# Designing a minibinder for a Rhodoferax BPSL0761 family protein

Target, a BPSL0761 family protein from Rhodoferax sp. (possibly one domain of it): MTTPYQRTRALLETNLFLHELQDPKLTPRVPAAVREIACKLVRHYPSYADVELAHKLLPHLYGPVPPFSRAHGRTAITELGLDKIGSKK

Starting binder: SNLRVSQARRLILKALGMLSRRDRRRFARFVRRPRGRRAFRGLLRWIKRNPRASEDRIERYTKRFFRSIGLRPAAARFVGSNTAKGVKILS

Structure prediction before any mutation:
Amino acid sequence: MTTPYQRTRALLETNLFLHELQDPKLTPRVPAAVREIACKLVRHYPSYADVELAHKLLPHLYGPVPPFSRAHGRTAITELGLDKIGSKK
Amino acid sequence: SNLRVSQARRLILKALGMLSRRDRRRFARFVRRPRGRRAFRGLLRWIKRNPRASEDRIERYTKRFFRSIGLRPAAARFVGSNTAKGVKILS
């Protein structure tokens, strides 16, 4: 049975995978026709913002979007105060 | 339609968090410098000031920014696409 967490994760990972499938350096030896299909499918594929809204409206079906990677969030985003950009005083 | 810089920031940072370590590190190195932080703030302000721009335009502008700082094509497209869609939901 697919849990709300698994459903959300699958959507987000598939979104990223469809973008990566278009890059020959990341996915070598993929036929051009397959890359074109990936391009068409991802154009209207649910974004993480769509999934966040779905979670808020239907939390029993869609889990929350995962937070930032803690390792990289600590070193770049939070350490340099990027999470505060736009908080003007 | 009252998009804030903090909302634009959140959209982009969440997308960046899903990227590989390599692309995340490239962004981190760029914003370690004051000029990099200023450039990133400029992107956020452009998004805030142009919430009625087409989804395609927001995607291309955001993608171009991240390509210019060295993110790989797939990563830049991912950030641009997901940011643009998020802006349209919030605006």

Every structure here, and every gain, loss or tie in binding, is computed rather than measured.

## The target's Y48 face and L80 patch

Problem, round 1: I need a binder at least as good as the current lead, the starting design. Is its F78→H variant predicted to clear that bar?

Solution: Yes, by a wide margin, and it takes the lead. On binder helix 5, F78 packs against target N15, L16 and H19. Histidine keeps that packing and hydrogen-bonds to target Y48, which suggests that this site favors a ring with polar atoms.

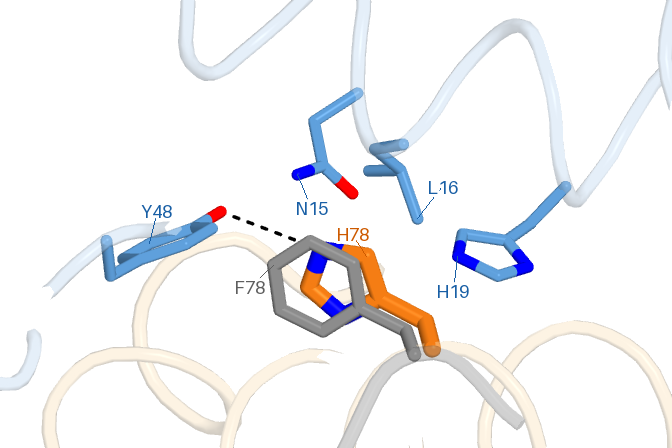
F78→H beside target N15, L16, H19 and Y48, with the old side chain gray, the new one orange and target residues blue. Here and below, any dashes link polar atoms that lie close in one sampled model; the text follows the consensus of the predictions, so the two can differ.

Problem, round 2: Does M18→I show enhanced predicted affinity over the current lead?

Solution: No, diminished, so methionine stays. On helix 1, both side chains touch target L12 and Y48, and isoleucine adds E13 and L16. The contacts do not explain the loss, though a stiff, branched side chain may fit less comfortably.

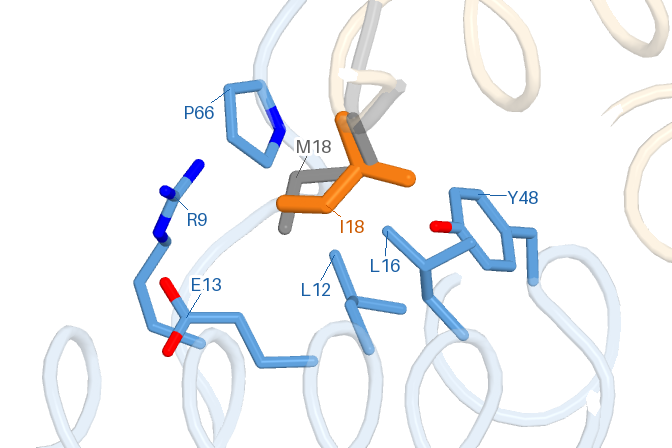
M18→I near target L12, E13, L16 and Y48.

Problem, round 3: With R32→Y, is the binder predicted to become less sticky?

Solution: No, about equally sticky, and the lead is unchanged. Arginine and tyrosine at this helix 2 position both rest on target L80, so the ring may simply replace existing packing.

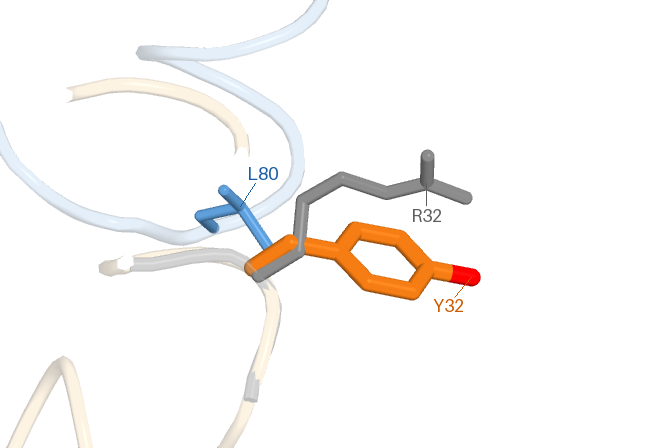
R32→Y beside target L80.

Problem, round 4: Consider R37→F. Does it raise, lower or preserve predicted binding?

Solution: It roughly preserves it and is not adopted. This helix 3 residue exchanges target L80 and L82 for G81 and I85, apparently an even trade of nonpolar contacts.

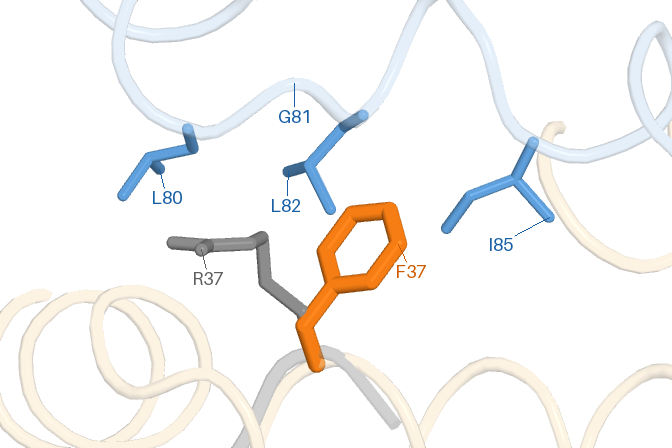
R37→F near target L80, G81, L82 and I85.

## Binder helices 1, 2 and 5

Problem, round 5: Is L11→Y/A28→R predicted to improve on the current lead?

Solution: Yes, and both substitutions are carried forward. On helix 1, L11 only grazes target A49, whereas tyrosine lies against target Y48, A49 and E52 and hydrogen-bonds to E52. On helix 2, A28 hardly reaches target A76, while arginine meets target F68. This round alone cannot divide the credit.

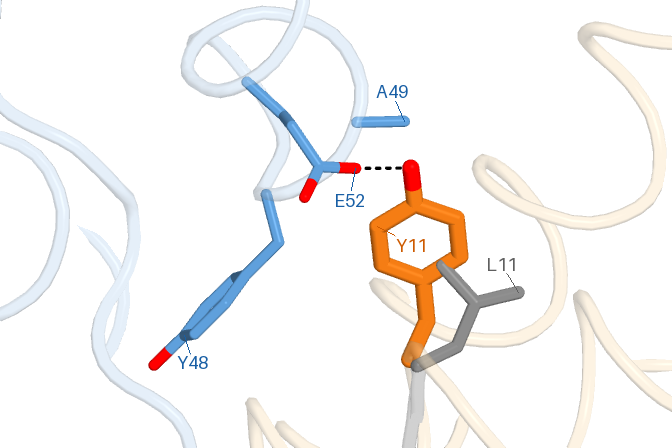
L11→Y beside target Y48, A49 and E52.

Problem, round 6: Is R28→G predicted to be at least as good as the current lead?

Solution: Yes, it about matches it, though R28 stays. Glycine gives up target F68 and just brushes H72. Since the arginine seems dispensable, binder Y11 probably supplied the previous gain.

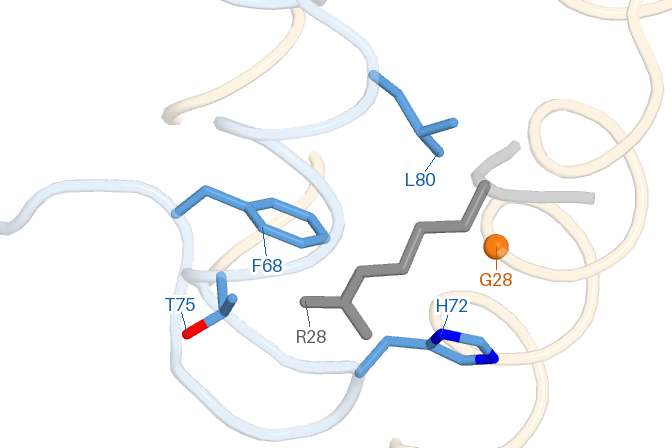
R28→G near target F68, H72, T75 and L80.

Problem, round 7: Does R9→W/R77→Q enhance computed affinity?

Solution: No, it sharply diminishes it, and both arginines stay. Binder R9, on helix 1, hydrogen-bonds to the backbone of target D83 and I85; tryptophan instead packs on target I77 and L82. Binder R77, on helix 5, hydrogen-bonds to target H19 through both backbone and side chain, while glutamine merely touches it. The lost bonds are a plausible cause, but neither substitution is isolated.

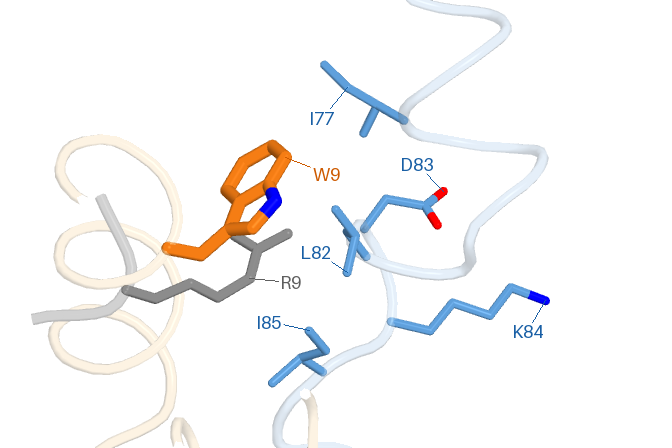
R9→W near target I77, L82, D83, K84 and I85.

Problem, round 8: With A15→Q, does the binder become less sticky in the model?

Solution: Yes, less sticky, so alanine remains. Both residues sit on helix 1 against target Y48. With glutamine, however, binder R10 loses its salt bridge to target E52, and binder Y11 its hydrogen bond to the same glutamate. The extra bulk may displace these neighbors.

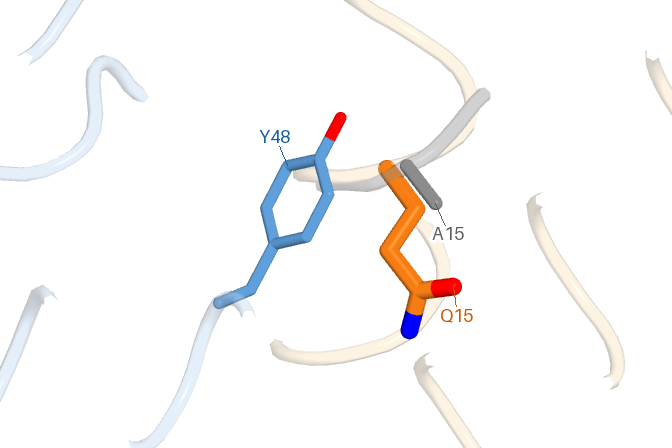
A15→Q beside target Y48.

Problem, round 9: Consider R21→P. What happens to predicted binding?

Solution: It is roughly preserved, and the lead stands. Neither residue keeps a steady hold on the target. Proline often disrupts helices, but is perhaps tolerated this early in helix 2.

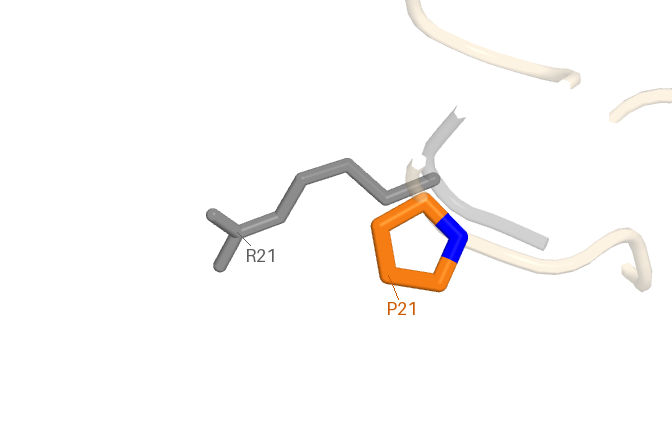
R21→P, with no target residue close enough to be drawn.

## Around the target's H19, I85 and H72

Problem, round 10: Would H78→F be a predicted improvement on the current lead?

Solution: No, a large step backward, so histidine stays. Phenylalanine still packs against target N15, L16, H19 and Y48, but cannot form the hydrogen bonds that histidine makes here to N15 and Y48. This reversal of round 1 supports the idea that packing alone is not enough.

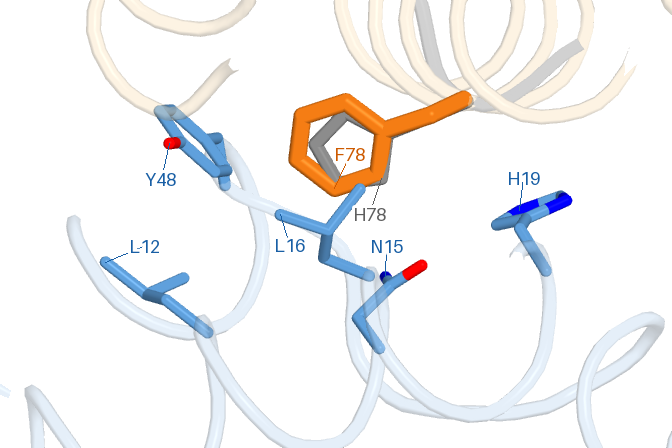
H78→F among target L12, N15, L16, H19 and Y48.

Problem, round 11: I need to match the current lead or beat it. Is L44→M expected to do so?

Solution: Yes, it about matches it, without replacing it. On helix 3, leucine scarcely meets target I85, while methionine settles against it. Binder F40 and R41 lie by that isoleucine too, so further packing may add little.

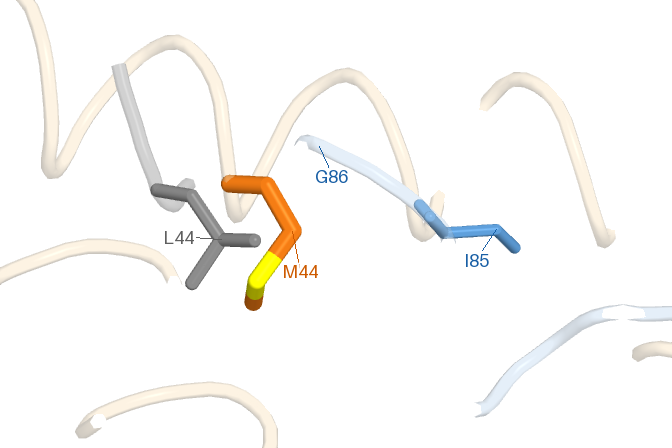
L44→M near target I85 and G86.

Problem, round 12: Does A74→N show enhanced predicted affinity?

Solution: No, greatly diminished, and it is dropped. On helix 5, alanine sits against target E20. Asparagine touches both E20 and H19 without gaining a hydrogen bond, and binder R24 and R28 lose target F68. A larger polar group may be hard to accommodate here.

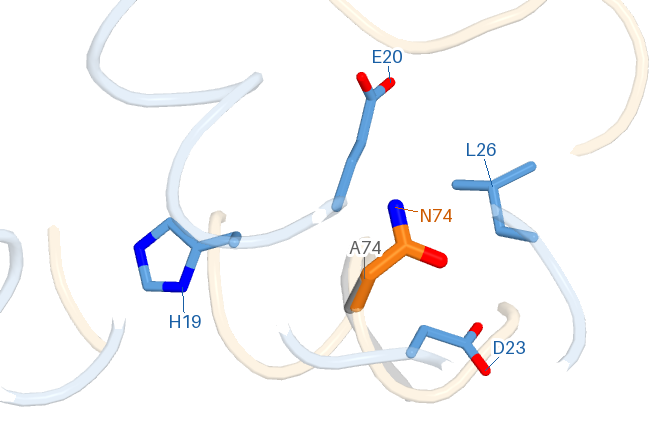
A74→N near target H19, E20, D23 and L26.

Problem, round 13: With R24→L/A74→N, is the binder predicted to become less sticky?

Solution: Yes, far less, and neither substitution is kept. The binder shifts on the target. On helix 2, R24 touches target F68 and hydrogen-bonds to the H72 backbone; leucine lands on target A76, I77 and L80. Binder N74 leaves target E20, and binder R10 loses target E52. Since A74→N is very costly alone, the leucine's own effect is unclear.

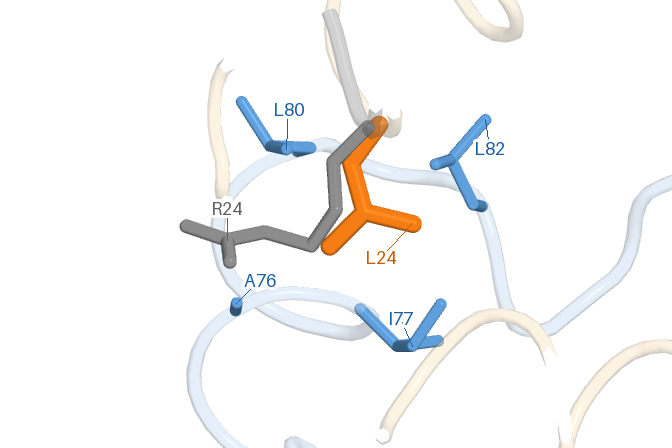
R24→L near target A76, I77, L80 and L82, with the old binder laid onto the new pose.

Problem, round 14: Consider H78→W. Does it raise, lower or preserve modelled binding?

Solution: It lowers it greatly, and histidine is retained. The model finds no reliable placement for this variant, so its contacts are uncertain. Tryptophan can donate a hydrogen bond, but may be too large for histidine's site between target N15, L16, H19 and Y48.

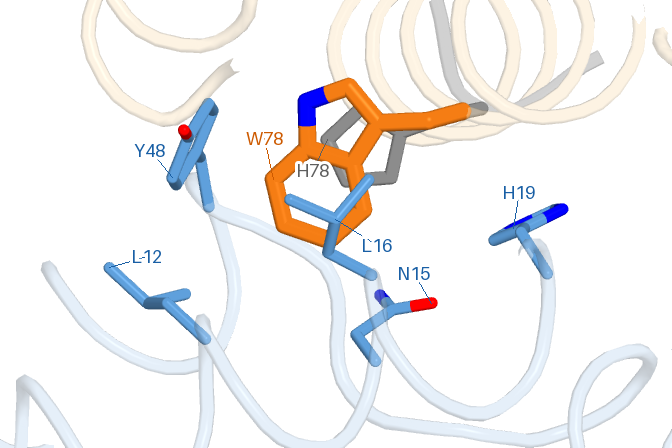
H78→W with target L12, N15, L16, H19 and Y48.

## The target's E52, L80 and H19

Problem, round 15: Is K14→Q predicted to improve on the current lead?

Solution: No, it is a step backward, so lysine stays. On helix 1, K14 forms a salt bridge with target E52 and a hydrogen bond to the target V65 backbone. Neutral, shorter glutamine still touches target Y48 and V65 but loses both bonds, and binder Y11 loses its own bond to E52. Charge and reach probably both matter.

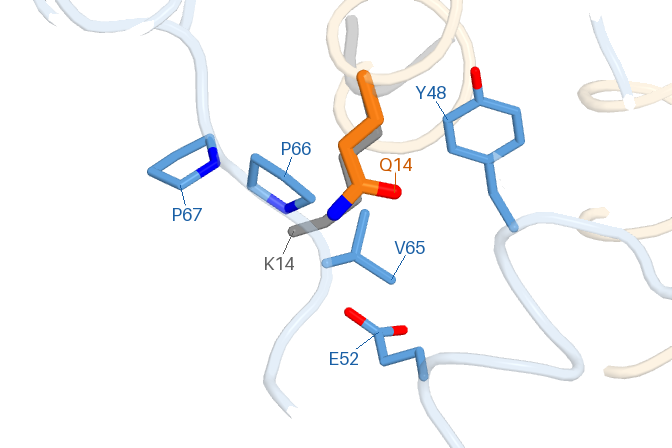
K14→Q near target Y48, E52, V65, P66 and P67.

Problem, round 16: Is R32→Y, now on a binder carrying Y11 and R28, predicted to at least equal the current lead?

Solution: Yes, it surpasses it and becomes the lead. In this background R32 has no steady partner, while tyrosine packs on target L80. Unlike in round 3, the ring supplies a missing contact, which may explain the different result.

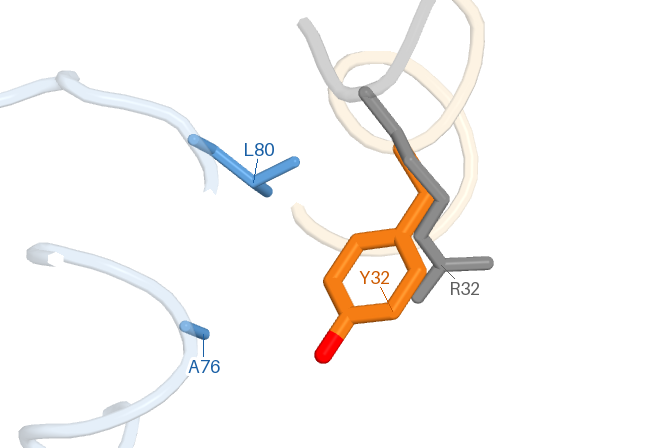
R32→Y near target A76 and L80.

Problem, round 17: Does R77→K/S81→E show enhanced computed affinity?

Solution: No, diminished, so neither helix 5 substitution is kept. Lysine touches target H19 but loses arginine's hydrogen bond to its backbone. Glutamate bonds to H19, which serine hardly reached, while binder K14 loses its salt bridge to target E52. The two substitutions' effects cannot be separated.

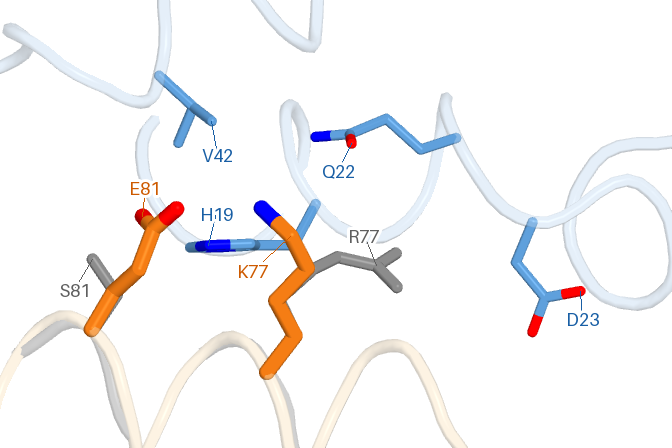
R77→K/S81→E near target H19, Q22, D23 and V42.

## What this target wants

The best design is that of round 16, carrying L11→Y/A28→R/R32→Y/F78→H. It is predicted to bind far better than the start, with a confidently modelled interface.

Its sequence: SNLRVSQARRYILKALGMLSRRDRRRFRRFVYRPRGRRAFRGLLRWIKRNPRASEDRIERYTKRFFRSIGLRPAAARHVGSNTAKGVKILS

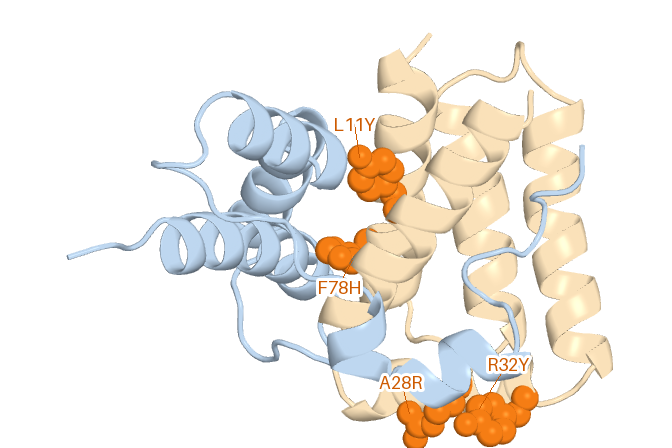
The final complex, with the target pale blue, the binder pale orange and side chains that differ from the start as orange spheres.

On binder helix 5, the predictions most clearly favor histidine at 78, a compact ring that packs by target H19 and hydrogen-bonds to target Y48. They disfavor phenylalanine and tryptophan there, and prefer a small alanine to asparagine at 74.

On helix 1, they favor residues that engage target Y48 and E52: a hydrogen-bonding tyrosine at 11 and a positive lysine at 14, with small A15 and flexible M18 alongside. Glutamine at 14 or 15 and isoleucine at 18 are best avoided. Binder R9 and R77, which bond to the target backbone, seem worth keeping, though each is replaced only in paired substitutions.

On helices 2 and 3, the predictions favor tyrosine at 32 against target L80, at least where arginine there has no steady contact. Binder positions 21, 28, 37 and 44 tolerate the replacements tried. Overall, added contacts alone bring little predicted benefit, and the favored designs combine well-sized side chains with hydrogen bonds and salt bridges around target Y48 and E52.